Designing a minibinder against an acyl carrier protein

A phenylalanine, flanked by a serine and a glutamate, marks this largely helical site on the acyl carrier protein from Anaerotignum. All structures and binding outcomes here are computed predictions, with nothing measured in the lab.

Target sequence: MLTELIEMIKDTFAPEVEVTGDTAIKTDLNLDSFEIINLIGMLEDKYNIDINALDIVSLITVHDICNYIENKKLS

Starting 90-residue binder: PSAFEIFLFRLRELFAFMREEGYEEQFVEILKAFDGDFDPSVLVELSPEALRRLKEFAREARERVPDTPEYRRAMREAMRELLREIEEMQ

Predicted complex (target, then binder):
Amino acid sequence: MLTELIEMIKDTFAPEVEVTGDTAIKTDLNLDSFEIINLIGMLEDKYNIDINALDIVSLITVHDICNYIENKKLS
Amino acid sequence: PSAFEIFLFRLRELFAFMREEGYEEQFVEILKAFDGDFDPSVLVELSPEALRRLKEFAREARERVPDTPEYRRAMREAMRELLREIEEMQ
């Protein structure tokens, strides 16, 4: 899962920095508001889940996203 | 119409919806955060439908507008112009 997310981020945003599980989505990748919202939609489409606003607030790093998706799939 | 003209139409359509539903201040915050200082907690204030429309706008822009420096600059300028218009109304 983590490797898939890292590849998706690289393919989508072509970042100038190394992307790892510890990479902060907002601050390390310098994503604007619509890029963040777009990433959320891409995750929803890829994993067939719905990510509500309260959960978006908690998704700080790539690792946080990975854990969120894994937990969502278990429930 | 060009992909950018569609983006402009959709952006203003989204603003009109947000304003009518009482989310103008939240939408202004989202527009201001285009430069990377976005606080996602503003999204908690939106109704599920408003959030869905915001997600759809972002998805359509990604799919239709080429990811080039020229188009990114044009989108930024359109958002800044809308912010200026909103400030003039208030």
């Amino acid at each position: 899962m983590l490797t898939e997310l890292i590849e998706m981020i690289k393919d989508t945003f072509a970042p100038e920095v190394e992307v790892t599980g510890d990479t902060a989505i907002k601050t390390d990748l310098n994503l604007d508001s619509f890029e963040i919202i777009n990433l959320i939609g891409m995750l929803e489409d890829k994993y067939n889940i719905d990510i509500n606003a309260l959960d978006i607030v908690s998704l700080i790093t790539v690792h946080d996203i990975c854990n969120y998706i894994e937990n969502k799939k278990l429930s | 119409p060009s992909a950018f003209e569609i983006f402009l139409f959709r952006l203003r359509e989204l603003f009109a919806f947000m304003r009518e539903e009482g989310y103008e201040e939240q939408f202004v915050e989202i527009l201001k955060a285009f430069d990377g200082d976005f606080d996602p907690s503003v999204l908690v204030e939106l109704s599920p439908e408003a959030l869905r429309r915001l997600k759809e706008f972002a998805r359509e822009a990604r799919e239709r507008v080429p990811d080039t420096p020229e188009y990114r600059r044009a989108m930024r300028e359109a958002m800044r112009e809308l912010l200026r218009e909103i400030e003039e109304m208030q």

Each trial alters the parent, meaning the best design so far. Residues belong to the binder unless assigned to the target.

Trial 1. Should I worry that A58N might wreck binding? Result: No, predicted binding is about the same. In helix 4, alanine rests against target I37 and N38, whereas the larger, polar asparagine meets target F34. R76 gains salt bridges to target D32 and E35 while the binder's own F34 loses contacts, so gains and losses may cancel. The parent stays.

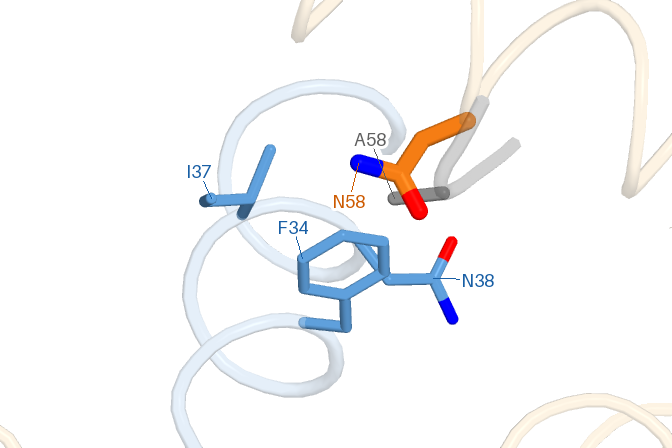
A58N beside target F34, I37 and N38, with the old side chain gray, the new one orange and target residues blue. In every panel, a dashed line is a polar contact in that particular model; a bond that most other predictions lack is treated as absent in the text.

Trial 2. Is L31M enhancing, neutral or detrimental? Result: Neutral, by prediction. The helix 2 leucine lies against target F34, but the more flexible methionine finds no lasting contact. That one contact appears dispensable, and the parent is kept.

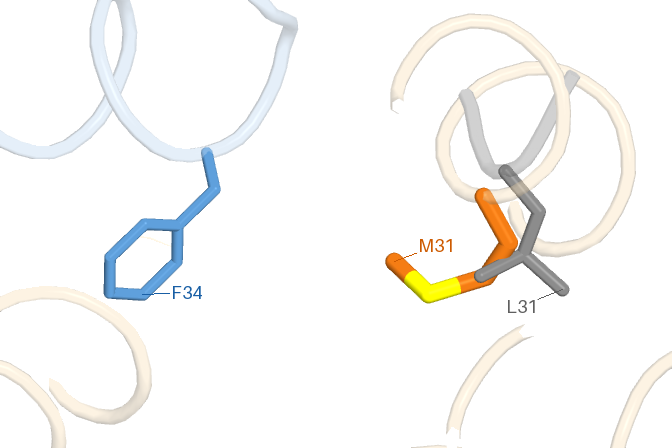
L31M near target F34.

Trial 3. Which way does D39Q move binding? Result: Neither way, in the model. This loop position only grazes target K26 as either aspartate or glutamine, which may be why removing the charge matters little. The change is not adopted.

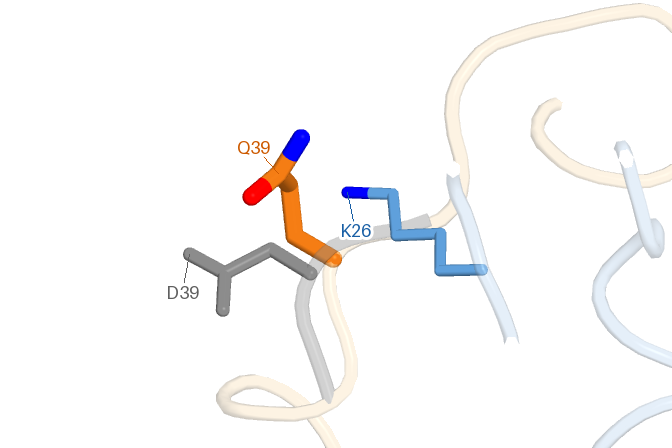
D39Q near target K26.

Trial 4. Is I30H/L31F/F57W predicted to bind more strongly? Result: No, it appears comparable. In helix 2, histidine loses isoleucine's contact with target F34 and its backbone hydrogen bond to target S33. The larger rings at 31 and at 57, in helix 4, still meet target F34. The pose shifts and D37 pairs with target K26, though it also nears the like charge of target D32. The parent stands.

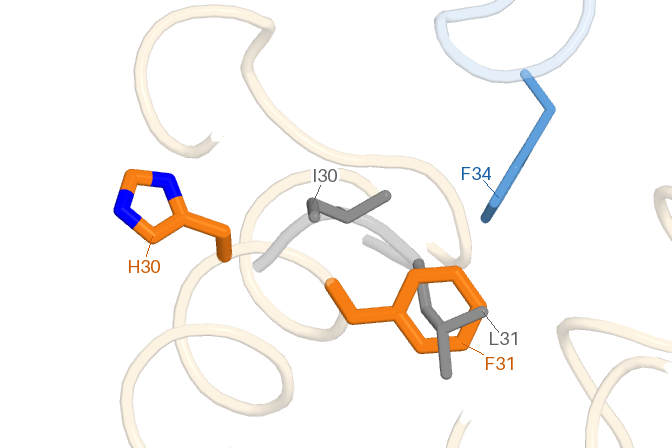
I30H and L31F near target F34, with the old binder laid onto the new pose.

Trial 5. What happens to binding with L51T/L54F/M79L? Result: It likely drops sharply. In the parent, L51 and L54 of helix 4 cover target A53, F34 and I37, and M79 of helix 5 meets target F34. The variant cannot be placed reliably on the target. Reshaping three hydrophobic contacts may spoil the fit, but no single change can be blamed, and all are dropped.

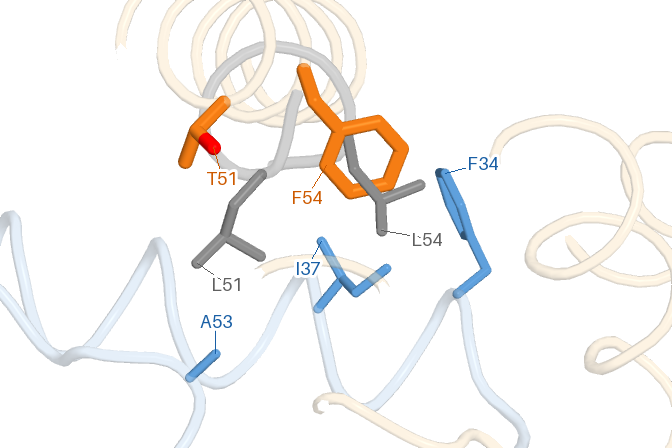
L54F and L51T with target F34, I37 and A53.

Trial 6. Is there reason to fear that R76F harms binding? Result: No, it is predicted to leave binding alone. Neither arginine nor phenylalanine at this helix 5 position engages the target consistently, so the parent remains.

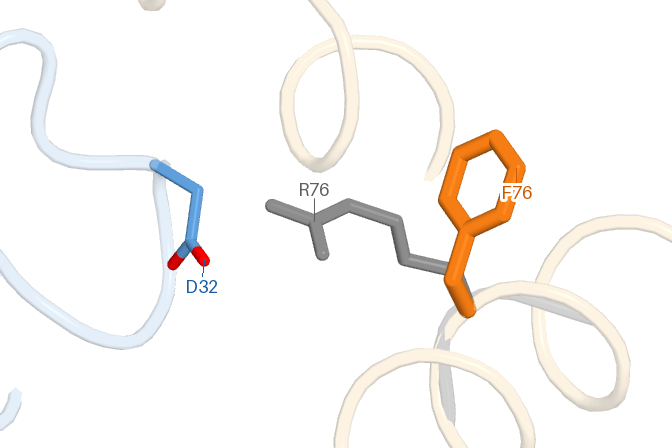
R76F near target D32.

Trial 7. Would you class R59K as enhancing, neutral or detrimental? Result: Neutral in the model. Lysine preserves the positive charge and the salt bridge from helix 4 to target D45, which probably explains the tolerance, although R62 loses its hydrogen bond to target N38. Arginine is retained.

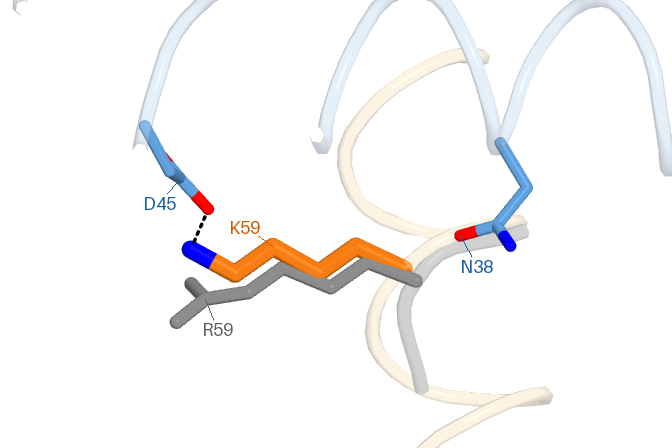
R59K with target N38 and D45.

Trial 8. In which direction does I30V shift binding? Result: No real shift is predicted. The shorter valine no longer reaches target F34 from helix 2 but keeps the backbone hydrogen bond to target S33. As with histidine earlier, losing the isoleucine contact seems affordable. The parent is unchanged.

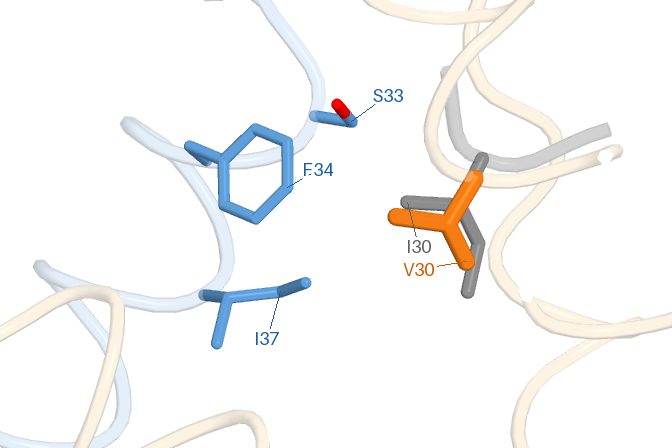
I30V with target S33, F34 and I37.

Trial 9. Is T68V predicted to bind more strongly? Result: Yes, it appears to. Threonine in helix 5 has no stable contact, while valine, with a methyl in place of the hydroxyl, settles against target F13 and A14. A nonpolar side chain plausibly suits this hydrophobic patch. L11, L14 and F27 also gain contact with target F34. This variant becomes the parent.

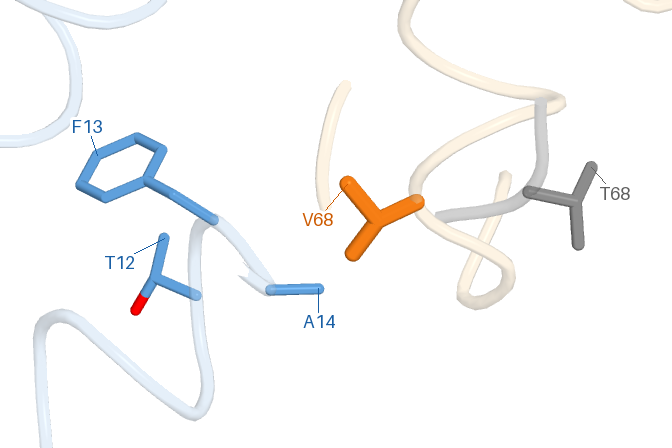
T68V with target T12, F13 and A14, with the old binder laid onto the new pose.

Trial 10. What does F27M/A33K/A58L do to binding? Result: It likely goes down. Position 27 in helix 2 still touches target F34, loop position 33 keeps its backbone bond to target S33, and leucine at 58 meets target F34, I37 and N38 as alanine does. Elsewhere, R62 loses its hydrogen bond to the backbone of target T12. The changed residues' own contacts do not explain the decline, and the parent stays.

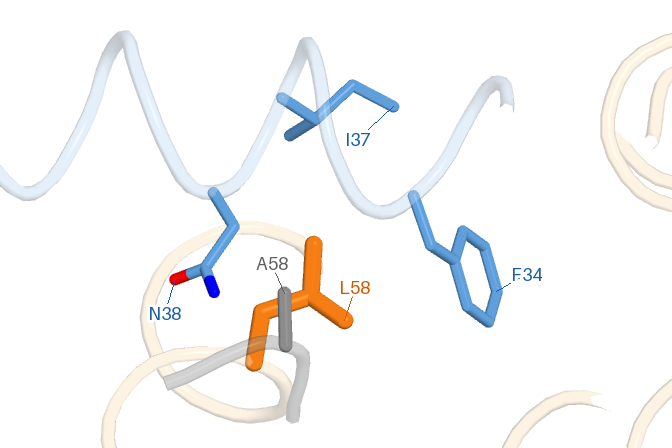
A58L with target F34, I37 and N38.

Trial 11. Should I be concerned that F38D might damage binding? Result: Yes, binding is predicted to worsen. The loop phenylalanine lies across target S33 and I36, with a backbone hydrogen bond to target K26. Aspartate only touches that lysine, and A33 loses its bond to target S33. A small, charged group seems a poor substitute for the ring, so F38 is kept.

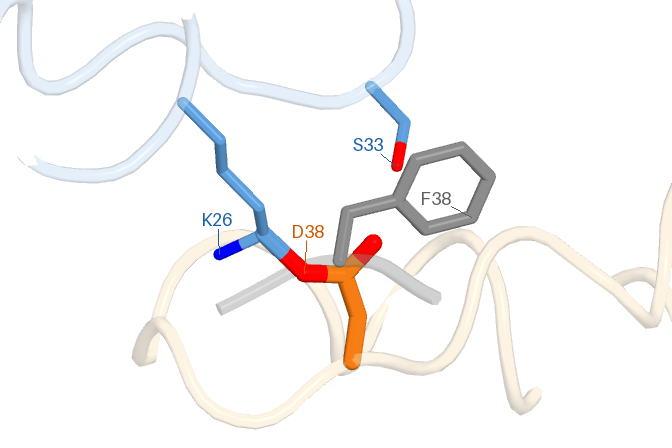
F38D with target K26 and S33, with the old binder laid onto the new pose.

Trial 12. Is A33K/F38L/R59K enhancing, neutral or detrimental? Result: Detrimental, by prediction. K33 keeps the backbone bond to target S33, but L38 falls short of target I36. K59 holds the salt bridge to target D45 while losing arginine's contacts with target N38, G41 and M42 in this parent. Losing the ring at 38 would fit the previous trial, though any of the three could contribute. None is adopted.

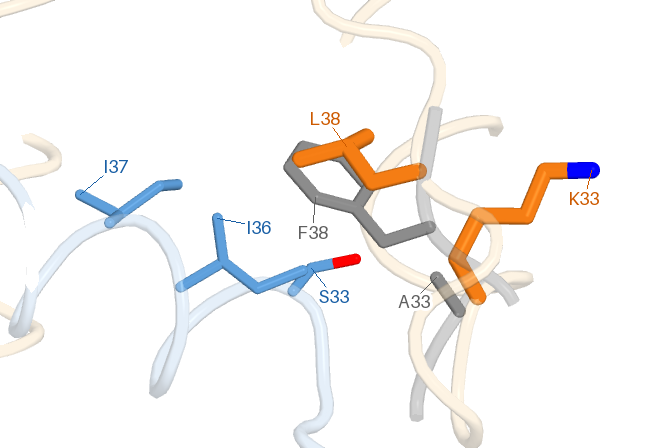
F38L and A33K with target S33, I36 and I37.

Trial 13. Which way does binding go with P40D/F57W/R76V? Result: Steeply downward, in the model. In helix 3, D40 trades proline's contact with target I56 for a salt bridge to target K26, while W57 stays on target F34. V76 gives up the salt bridges that arginine makes to target D32 and E35 in this parent. The pose shifts, and L11, L14 and F27 leave target F34. The causes cannot be separated, and the parent stands.

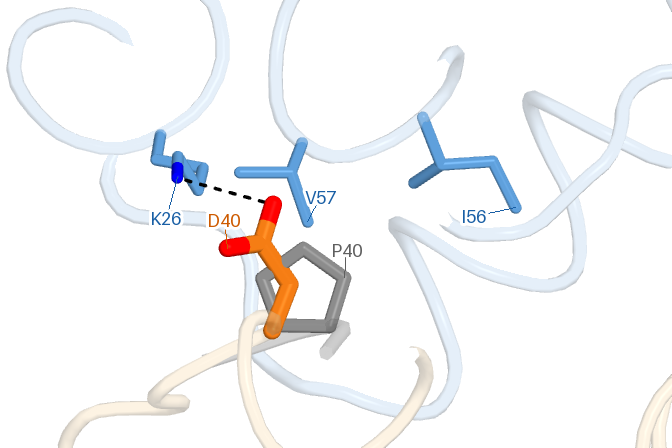
P40D with target K26, I56 and V57.

Trial 14. Is P40Y predicted to bind more strongly? Result: No, it appears comparable. Tyrosine keeps proline's contacts with target I56 and V57 and extends to target K26 and I36. There seems to be room for a ring, but the wider contact brings no clear benefit, so proline stays.

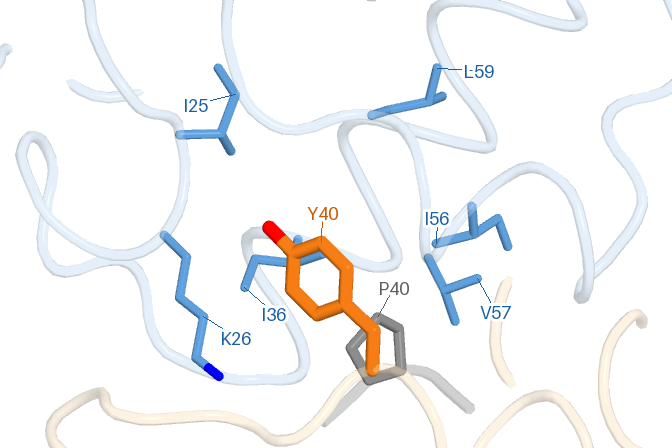
P40Y with target K26, I36, I56 and V57.

Trial 15. What happens to binding with Y71I? Result: It likely falls a long way. The helix 5 tyrosine leans on target E35, whereas isoleucine makes no lasting contact. L11, L14 and F27 also lose target F34, suggesting that the ring helps position the wider binding face. Y71 is retained.

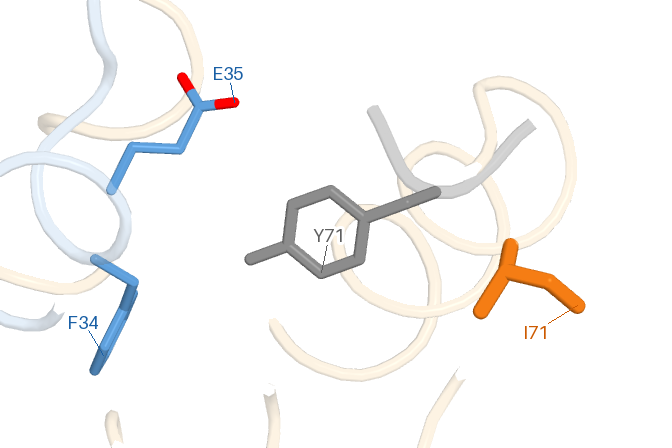
Y71I with target F34 and E35.

Trial 16. Should I worry that F34V/E56R/M79R might wreck binding? Result: No, binding is predicted to improve greatly. R79 keeps methionine's contact with target F34 and adds a salt bridge to target D32 and a hydrogen bond to target S33. In the loop, V34 rests on target D32, which phenylalanine only brushes, and G36 gains a backbone bond to target L31. Position 56 in helix 4 has no stable contact either way. Arginine's long, positively tipped chain looks well suited to an acid beside a ring, but its share is not isolated. All three changes enter the new parent.

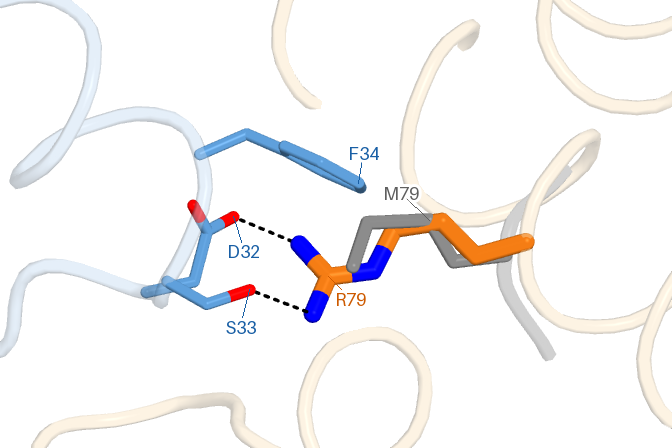
M79R with target D32, S33 and F34.

Trial 17. How would you classify G36W/A58T/R79A: enhancing, neutral or detrimental? Result: Strongly detrimental, by prediction. W36 loses glycine's backbone bond to target L31, and A79 loses arginine's links to target D32 and S33, scarcely reaching target F34. T58 keeps alanine's contacts and adds a hydrogen bond to the backbone of target N38. The losses around target D32 are a plausible cause, though not separable. The parent is kept.

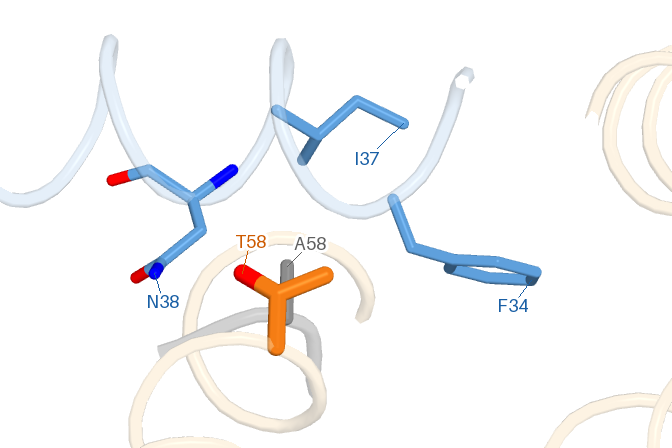
A58T with target F34, I37 and N38.

Trial 18. In which direction does R62T move binding? Result: Sharply downward, in the model. From helix 4, arginine lies against target N38 and hydrogen-bonds to the backbone of target T12. Threonine bonds to target N38 but no longer reaches target T12, and R72 loses its bond to the backbone of target F13. Arginine's reach probably secures this edge of the site, and it stays.

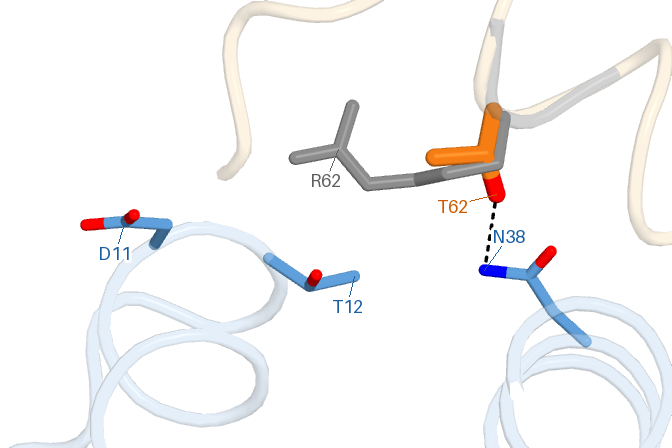
R62T with target D11, T12 and N38.

Trial 19. Is A33P/D35N/V68T predicted to bind more strongly? Result: No, it appears much weaker. Proline, which lacks a backbone NH, loses the bond to target S33. Loop position 35 only skims target N30, L31 and D32 as either residue. T68 swaps valine's contact with target A14 for a hydrogen bond to the backbone of target T12. Undoing T68V and disturbing the loop may both contribute, and the parent stands.

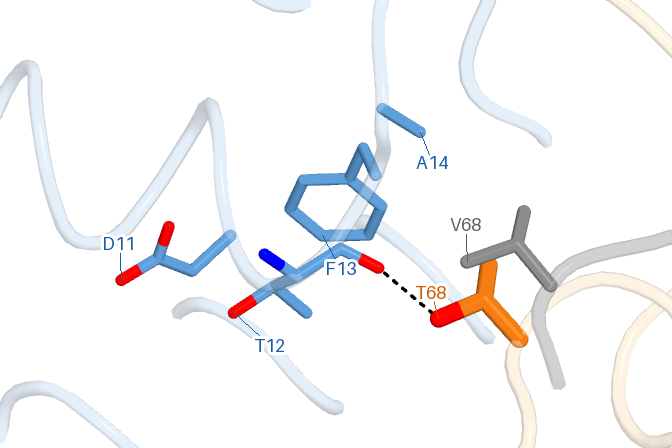
V68T with target T12, F13 and A14.

The best design overall comes from trial 16 and carries F34V/E56R/T68V/M79R. It has a confidently modelled interface and is predicted to bind far better than the starting binder.

Final sequence: PSAFEIFLFRLRELFAFMREEGYEEQFVEILKAVDGDFDPSVLVELSPEALRRLKRFAREARERVPDVPEYRRAMREARRELLREIEEMQ

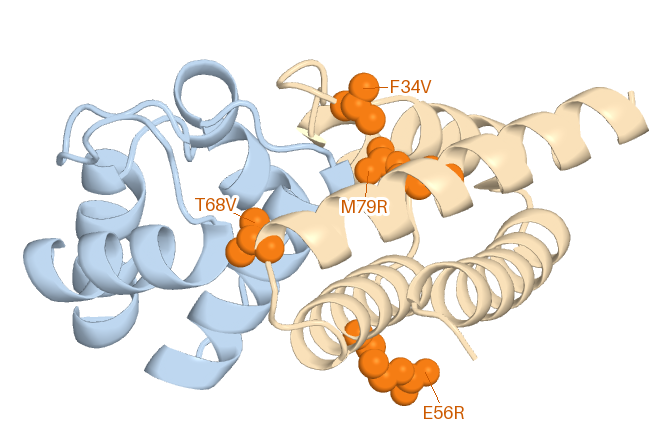
The final complex, with the target pale blue, the binder pale orange and side chains that differ from the start shown as orange spheres.

What does this target want from a binder? The predictions favor hydrophobic cover over target F34 and I37, supplied by residues including L11, L43, L54, F57, A58 and M75, with some latitude at 30 and 31. They favor an aromatic ring at 38 against target I36, tyrosine at 71, and nonpolar valine at 68 beside target A14.

Around that core, they favor long, positive side chains: R62 reaching the backbone of target T12, K55 and R59 pairing with target E44 and D45, and R79 at target D32, though its benefit appears only together with V34 and R56. The favored loop keeps A33 and G36 bonded to the backbone of target S33 and L31.

The predictions argue against aspartate at 38, isoleucine at 71 and threonine at 62 and, less certainly, against proline at 33, tryptophan at 36, alanine at 79 or reshaping 51, 54 and 79 together. A new salt bridge or a wider contact does not by itself ensure better predicted binding.